The target is a bacterial protein of the GFA family. Its binding site spans strands, helices and loops, and mixes many acidic and basic side chains with a few hydrophobic ones. The binder is a nanobody (VHH). All structures and outcomes described here are computed predictions, untested by experiment.

Target sequence: MKFEGGCHCGAVHFEVAAPSKWCAHCHCESCRRYHGAGYVTWAGFDVRGFRVTRGEDALRWYESSRDAERGFCGLCGSSMLFRSERSPGEMHIALGSLDGAIDRAPQAHVFFDTHVDWVAIDRELPIHRPND

Starting binder sequence: QVQLVESGGGLVQAGGSLRLSCAASGRTERIKAMAWFRQAPGKEREFVAAVDKYLLTYYADSVKGRFTISRDNAKNTVFLQMNSLKPEDTAVYYCAASRSNDRVRNEDSYDYWGQGTQVTVSS

Folding the sequences together gives this model.
């Protein structure tokens, strides 16, 4: 079983093998700024099951810190992917970049210490901060 | 400022296997992607496989399912396990390294190159 996704303009397309490892709402300041959003919902996958099926040359990587990169479409700017040395061997995919549902729902809010008050959240989910 | 040293080449019968290694030394902190290219006599150098710093892998269609690339980031070493070898795989295999994870199939993305190691597959 695999899931598919891509950028807004259709130039970049990818697939990823089930199962997902986790799914969470990230409220960190970097995610909010990079995506222009109150939070970003991510799912983590094993990188060995991830591949770009169209537009490899259009997929670009922005080094957001020395140990992390964000993948975006160089034509339309869609920010779709994240990877980090702190999660080795994982590809993180923004759920908004996937064509359909995946094998799990969001399980938590993370990095909630930098959340914004203007977005309503699912309060039934666990809320985590870096020092919890 | 980066040196790449290949090893593991040689002569093998069709259907056999070889494992190539490539160790990077010097100023390796800027290396992001590492790759194997090959050049057969009278042909242009072609992409074989790549793996980036975050372990995303890429393969030429001609080697998918037969070759596996892997990488040890701590040792800055890349490996190519070549199974089910064919006479068409006969070539000089070059290790390459890039300071970018972009366009990893394109040889002009690579800043550093090894001297090459010969792989010969007999029928």
């Amino acid at each position: 079983m695999k899931f598919e996704g891509g950028c807004h303009c259709g130039a970049v397309h990818f697939e990823v093998a089930a199962p997902s490892k986790w799914c969470a709402h990230c409220h960190c300041e970097s995610c909010r700024r990079y995506h222009g959003a109150g939070y970003v919902t991510w799912a983590g996958f094993d990188v060995r099951g991830f591949r770009v099926t169209r537009g490899e040359d259009a997929l670009r990587w922005y080094e957001s810190s020395r140990d992390a990169e964000r993948g975006f479409c160089g034509l339309c700017g869609s920010s779709m992917l994240f990877r980090s040395e702190r999660s080795p061997g994982e590809m993180h995919i923004a759920l908004g970049s996937l064509d359909g549902a995946i094998d799990r729902a969001p399980q938590a809010h993370v990095f909630f210490d930098t959340h914004v008050d203007w977005v309503a959240i699912d309060r039934e989910l666990p809320i985590h901060r870096p020092n919890d | 400022q980066v040196q790449l040293v290949e090893s593991g080449g040689g002569l093998v019968q069709a259907g056999g296997s070889l494992r190539l290694s490539c160790a990077a030394s010097g100023r390796t902190e800027r290396i992001k992607a590492m790759a194997w290219f090959r050049q057969a006599p009278g042909k242009e150098r072609e992409f074989v496989a790549a793996v980036d710093k975050y372990l995303l892998t890429y393969y030429a269609d001609s080697v998918k399912g037969r070759f596996t690339i892997s990488r040890d980031n701590a040792k800055n070493t890349v490996f190519l396990q070549m199974n089910s070898l064919k006479p068409e795989d006969t070539a000089v295999y070059y290790c390459a390294a890039s300071r970018s994870n972009d366009r990893v199939r394109n040889e002009d993305s690579y800043d550093y190159w090894g001297q090459g190691t010969q792989v010969t597959v007999s029928s």

Residues are numbered sequentially along each chain, not by an antibody scheme. In the starting model, binder Lys32 in CDR1 forms salt bridges with target Glu63 and Glu69. In CDR2, Asp52 pairs with target Arg83 and Lys53 with target Glu85, while Tyr54, Leu56 and Tyr58 supply packing. In CDR3, Asn101 lies against target Trp61, Asp102 pairs with target Arg60, and Arg105 with target Glu56. Each mutant is built on and compared with the incumbent, the best design up to that point.

In terms of binding the target, N101S with R103Y is predicted to make the binder far superior to the starting design. Binder Ser101 keeps the asparagine's packing against target Trp61 and its hydrogen bond to Glu69, and adds a hydrogen bond to target Arg83. Binder Arg103 only grazes target Asp57, whereas Tyr103 rests against Asp57 and Arg60. A neutral ring plausibly suits that arginine better than another positive charge does, although the contributions are not separated here. Both mutations are carried forward.

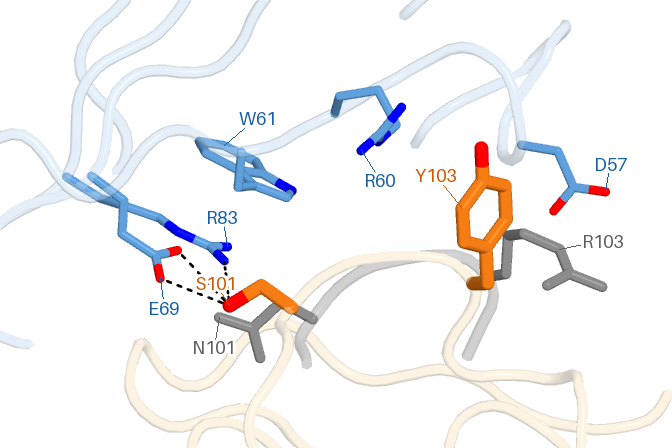
N101S and R103Y, with old side chains in gray, new ones in orange, and target Asp57, Arg60, Trp61, Glu69 and Arg83 in blue. Dashes in these pictures mark polar contacts in a single prediction; the discussion ignores those that don't recur across predictions.

If Y54F and Y58F are made, predicted binding is comparable to the incumbent's. Binder Phe54 loses the tyrosine's hydrogen bond to the backbone of target Ala68 but still lies against Asp67, Ala68, Glu69, Arg83 and Ser84. Either ring at binder position 58 contacts target Glu56. Both CDR2 hydroxyls therefore seem dispensable, and the incumbent stays.

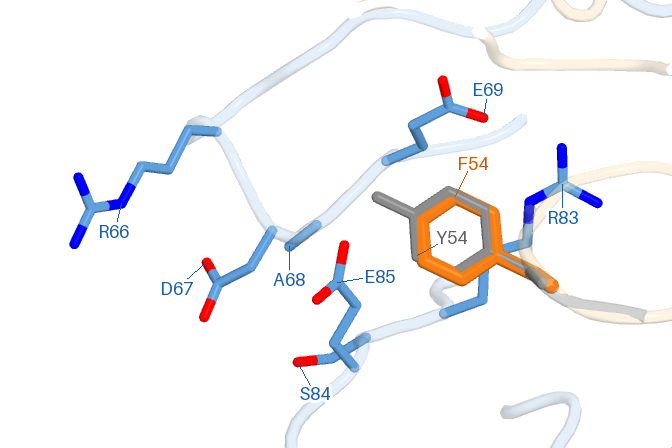
Y54F among target Asp67, Ala68, Glu69, Arg83 and Ser84.

The combination of Y54F, D102N and Y103P appears highly detrimental to modelled binding. Binder Asn102 retains the hydrogen bond to the backbone of target Trp61 but lacks the aspartate's salt bridge to Arg60, and proline at 103 makes no lasting contact. Binder Phe54 loses touch with target Asp67 and Ala68. Since Y54F is tolerated in the preceding mutant, the CDR3 mutations are the likelier cause.

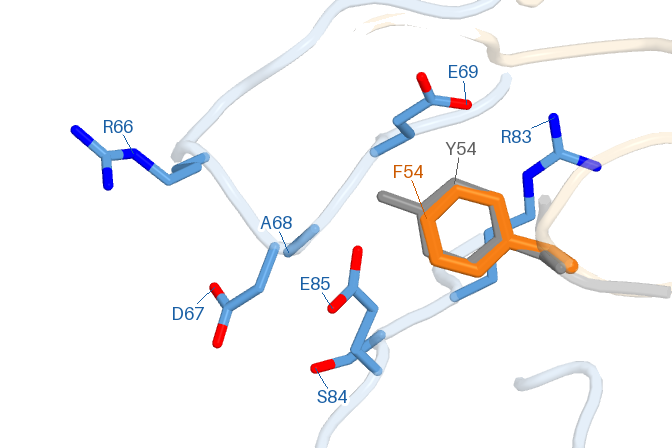
Y54F beside target Arg66 to Glu69 and Arg83 to Glu85.

In terms of predicted binding, the set A33V, Y54F and L55F is an improvement over the incumbent. The contacts do not explain why. Binder position 33 in CDR1 has no stable contact as alanine or valine, and position 55 in CDR2 only brushes target Val47 and Gly89 as leucine or phenylalanine. Binder Phe54 gives up target Ala68 and keeps its other neighbours. An effect on the binder's own loop packing is conceivable. This mutant, with all three mutations, becomes the incumbent.

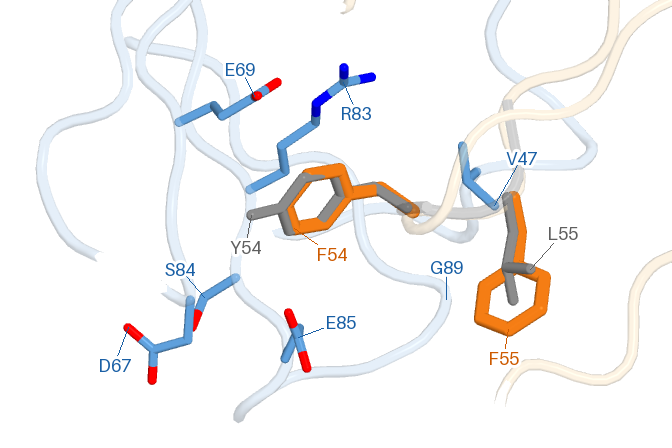
Y54F and L55F with target Val47, Asp67, Glu69, Arg83, Ser84 and Gly89.

For binding the target, F55L with Y58F is expected to leave the binder on par with the incumbent. The restored binder Leu55 is as marginal to target Val47 and Gly89 as the phenylalanine, and binder Phe58 still meets target Glu56. This suggests that the ring at 55 is not essential to the preceding gain. Neither mutation is kept.

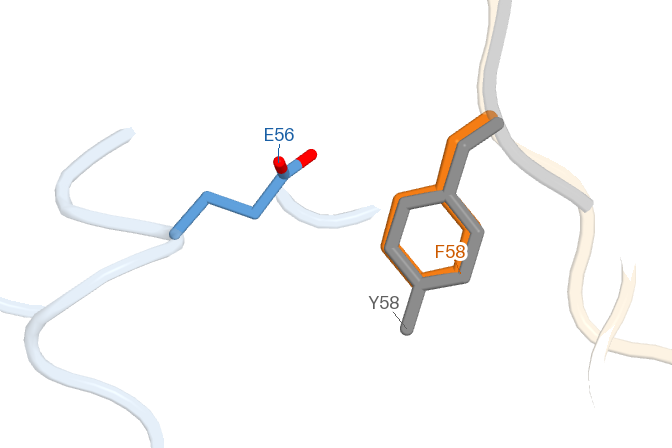
Y58F next to target Glu56.

If F54Y and R105I are made, binding is predicted to be poorer. Binder Ile105 in CDR3 touches target Glu56 and Asp57 but cannot replace the arginine's salt bridge to Glu56, and a hydrocarbon is probably a poor partner for these carboxylates. Binder Tyr54 also loses contact with target Asp67, and binder Leu56 with target Val47, so the cost may be shared.

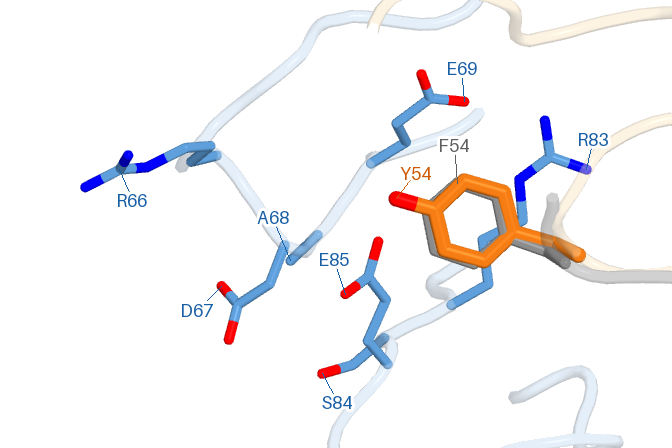
F54Y among target Asp67, Ala68, Glu69, Arg83 and Ser84.

D102T with Y103R appears strongly detrimental to computed binding. Binder Thr102 keeps the hydrogen bond to the backbone of target Trp61 but loses the salt bridge to Arg60. Binder Arg103 merely skims target Asp57, where the tyrosine covers Asp57 and Arg60. The loop thus becomes more positive beside a target arginine, which is presumably unfavorable. A new salt bridge from binder Arg30 to target Glu63 does not compensate.

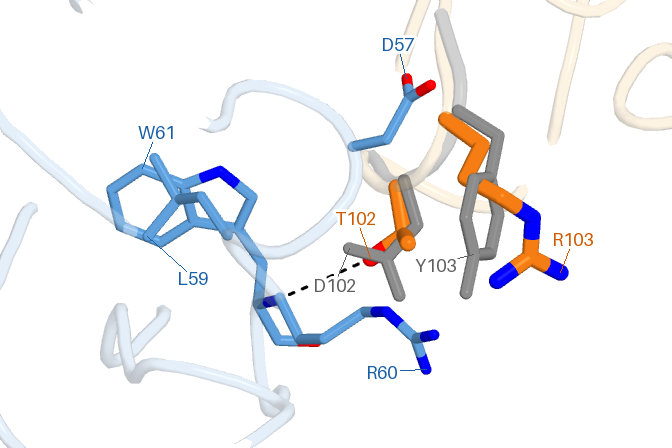
D102T and Y103R with target Asp57, Leu59, Arg60 and Trp61.

In terms of predicted binding, the set K32M, D52N and Y103N is a large step backward. The mutant cannot be placed reliably on the target, so its contacts are unknown. It lacks the charges that pair with target Glu63, Glu69 and Arg83, as well as the ring that covers target Asp57 and Arg60. Any of these losses could contribute.

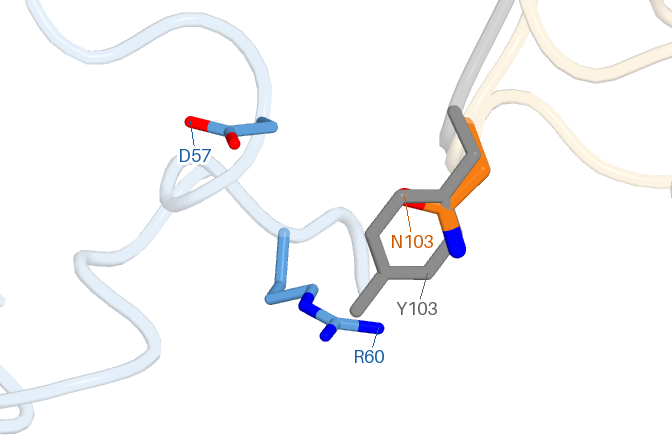
Y103N with target Asp57 and Arg60.

As a partner for the target, the mutant carrying F54T and S101E is predicted to be far inferior to the incumbent. No dependable binding geometry emerges. Judging from the incumbent, threonine at 54 offers much less surface to target Asp67, Glu69, Arg83 and Ser84. Glutamate at 101 would bring bulk and negative charge close to target Glu69, where the small serine forms a hydrogen bond.

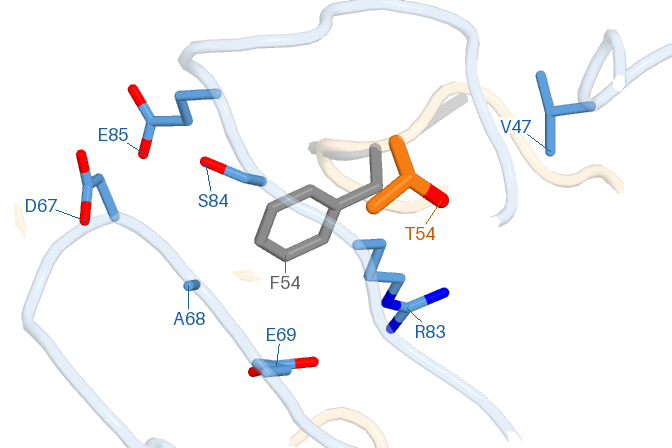
F54T, laid onto the earlier design's pose, with target Asp67, Glu69, Arg83 and Ser84.

If D52E, L56Q and Y103V are made, binding is expected to be much poorer. The modelled complex is too uncertain for new contacts to be read. The mutations lengthen the acid that pairs with target Arg83, put a polar amide where leucine meets target Val47 and Phe50, and shrink the side chain facing target Asp57 and Arg60. Their effects cannot be told apart.

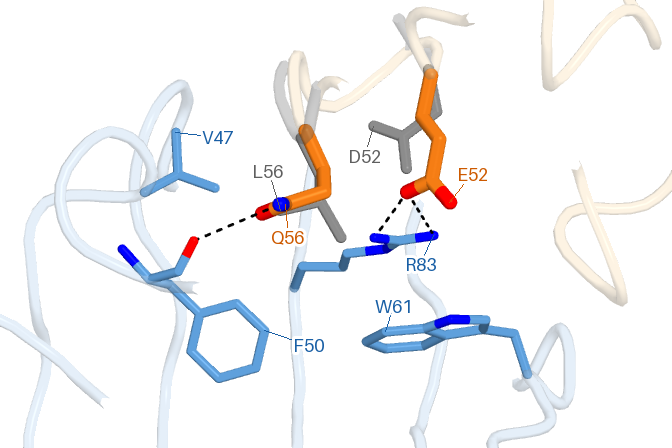
L56Q and D52E with target Val47, Phe50, Trp61 and Arg83.

D102P with Y103R appears very harmful to predicted binding. Binder Pro102 holds no stable contact, forfeiting the salt bridge to target Arg60 and the hydrogen bond to the Trp61 backbone. Binder Arg103 reaches target Asp57 but not Arg60, and binder Ser101 loses its hydrogen bond to target Arg83. Proline restricts the backbone and may displace this stretch of CDR3.

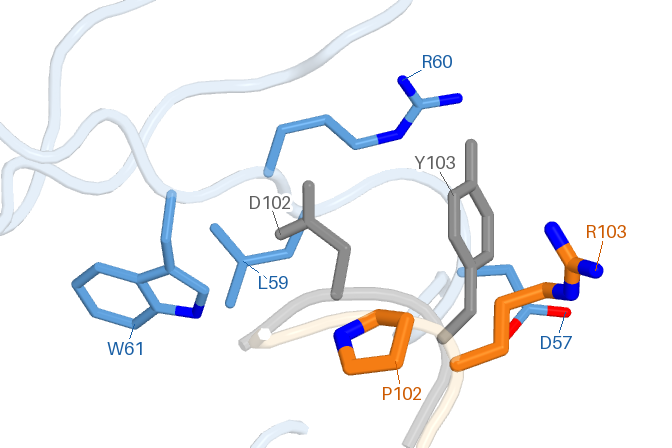
Y103R and D102P with target Asp57, Leu59, Arg60 and Trp61.

In terms of modelled binding, the set F54L, F55W and L56I is a major step back from the incumbent. The mutant has no well-defined placement on the target. All three CDR2 side chains remain hydrophobic, which suggests that shape matters: position 54 loses its flat ring, position 55 grows, and position 56 branches differently where the incumbent meets target Val47 and Phe50.

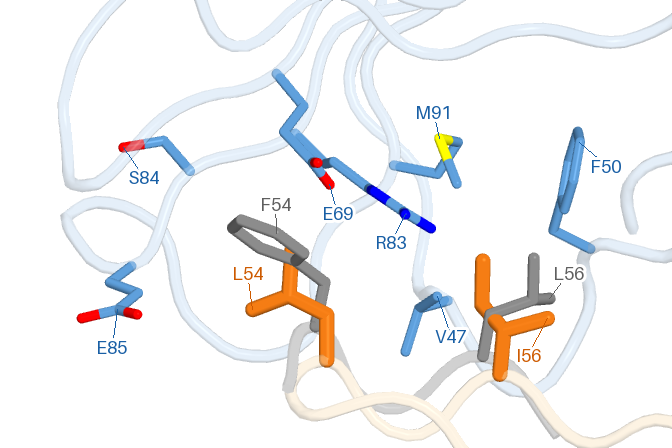
F54L and L56I with target Val47, Phe50, Glu69, Arg83 and Ser84.

For binding the target, K53R with F54N is predicted to make the binder inferior to the incumbent. Binder Arg53 preserves the salt bridge to target Glu85 but not the lysine's packing there. Binder Asn54 stays against target Arg83 and hydrogen-bonds to the backbone of Gly89 and Glu90, but leaves Asp67, Glu69 and Ser84. Binder Lys32 also loses its salt bridge to target Glu69. The new polar contacts apparently do not offset these losses.

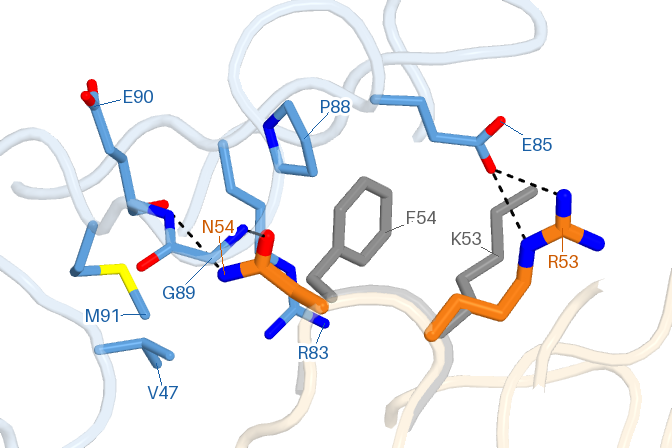
F54N and K53R with target Arg83, Glu85, Gly89 and Glu90.

If D52E and D102W are made, computed binding is far poorer. Binder Glu52 still pairs with target Arg83. Binder Trp102 leans on target Arg60 without the aspartate's salt bridge or its hydrogen bond to the Trp61 backbone, and neighbouring binder Ser101 loses target Trp61, Glu69 and Arg83. Although binder Phe54 gains contact with target Glu85, the pattern suggests that the bulky indole disrupts CDR3.

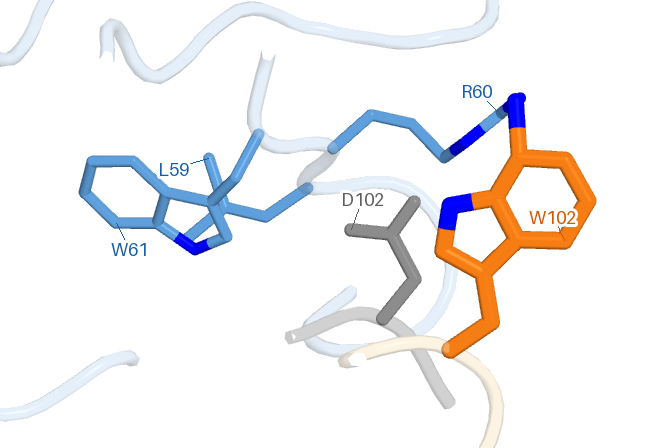
D102W with target Leu59, Arg60 and Trp61.

The combination of K53P, Y58F and Y103S appears severely detrimental to predicted binding. Binder Pro53 loses the lysine's packing and salt bridge with target Glu85, and binder Ser103 no longer engages target Asp57 or Arg60. Binder Phe54 picks up target Glu85, while binder Phe58 stays against target Glu56. Because Y58F is tolerated in earlier mutants, the other two mutations probably account for the decline.

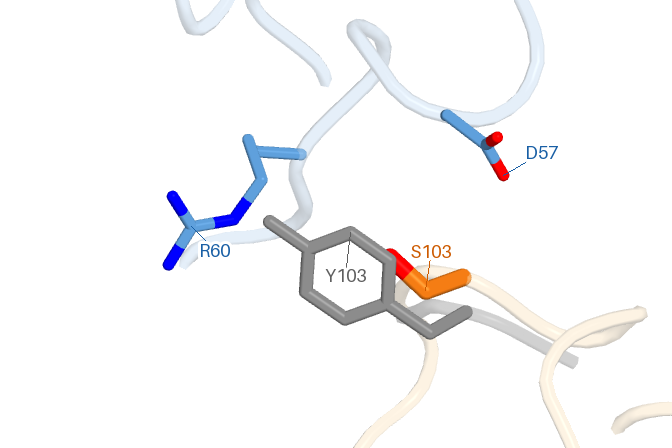
Y103S with target Asp57 and Arg60.

In terms of expected binding, F54Y with L56Q is a step backward. Binder Gln56 keeps the leucine's contact with target Phe50 and adds a hydrogen bond to Arg83, but loses Val47, consistent with a preference for a nonpolar side chain there. Binder Tyr54 again lacks the contact with target Asp67, so the loss cannot be assigned to L56Q alone.

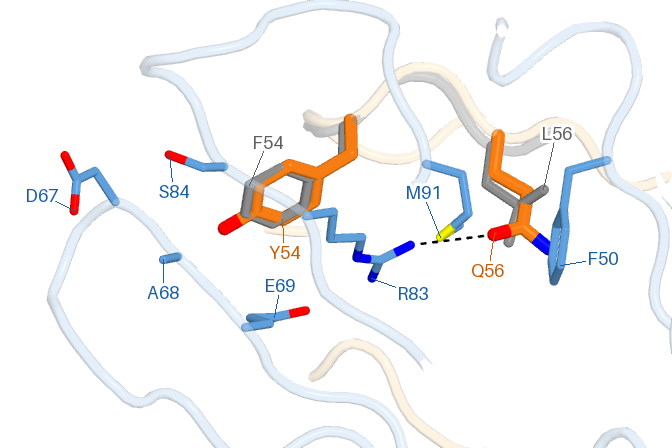
F54Y and L56Q with target Phe50, Asp67, Glu69, Arg83 and Ser84.

In terms of binding the target, F55L, Y58K and D102L together are predicted to make the binder far inferior to the incumbent. The model yields no trustworthy arrangement of the complex. Leucine at binder position 102 cannot form a salt bridge with target Arg60, a plausible cause given the other substitutions there. F55L is tolerated earlier, but replacing the ring beside target Glu56 with lysine may also contribute.

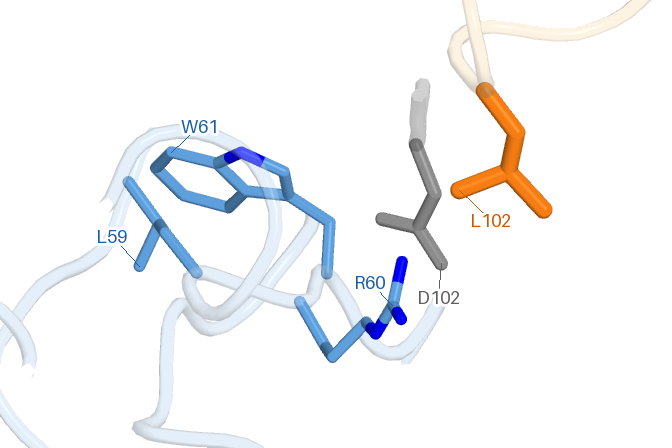
D102L with target Leu59, Arg60 and Trp61.

The best design overall is the fourth mutant, which carries A33V, Y54F, L55F, N101S and R103Y relative to the start. It is predicted to bind far better than the starting nanobody, and its interface is modelled with confidence.

Final binder sequence: QVQLVESGGGLVQAGGSLRLSCAASGRTERIKVMAWFRQAPGKEREFVAAVDKFFLTYYADSVKGRFTISRDNAKNTVFLQMNSLKPEDTAVYYCAASRSSDYVRNEDSYDYWGQGTQVTVSS

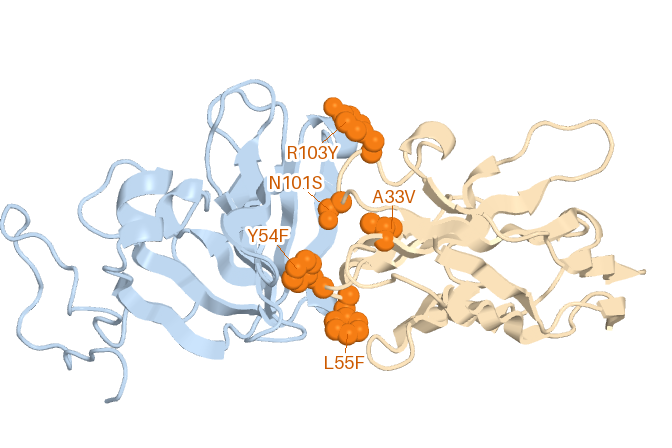
The whole final complex, with the target in pale blue, the binder in pale orange, and side chains that differ from the start as orange spheres.

The predictions favor a binder that matches the target's mixed charges locally and lays aromatic rings against its charged side chains. In CDR3, they favor a small hydrogen-bonding Ser101 beside target Trp61, Glu69 and Arg83, an acidic Asp102 for target Arg60, and an aromatic Tyr103 across target Asp57 and Arg60. Every mutant that replaces Asp102 or Tyr103 fares far worse, although each carries more than one mutation.

In CDR2, the predictions favor a ring at 54, phenylalanine in the best design, against target Glu69, Arg83 and Ser84, and a nonpolar Leu56 against target Val47 and Phe50. On thinner evidence, they support keeping binder Lys32 for target Glu63 and Glu69, Asp52 for target Arg83, Lys53 for target Glu85, and Arg105 for target Glu56. Binder position 55 seems to accept leucine or phenylalanine, and position 58 tyrosine or phenylalanine. The changes to avoid are neutralizing the paired charges, replacing the rings at 54 or 103 with nonaromatic side chains, adding bulk at 101 or 102, and placing proline at 53, 102 or 103.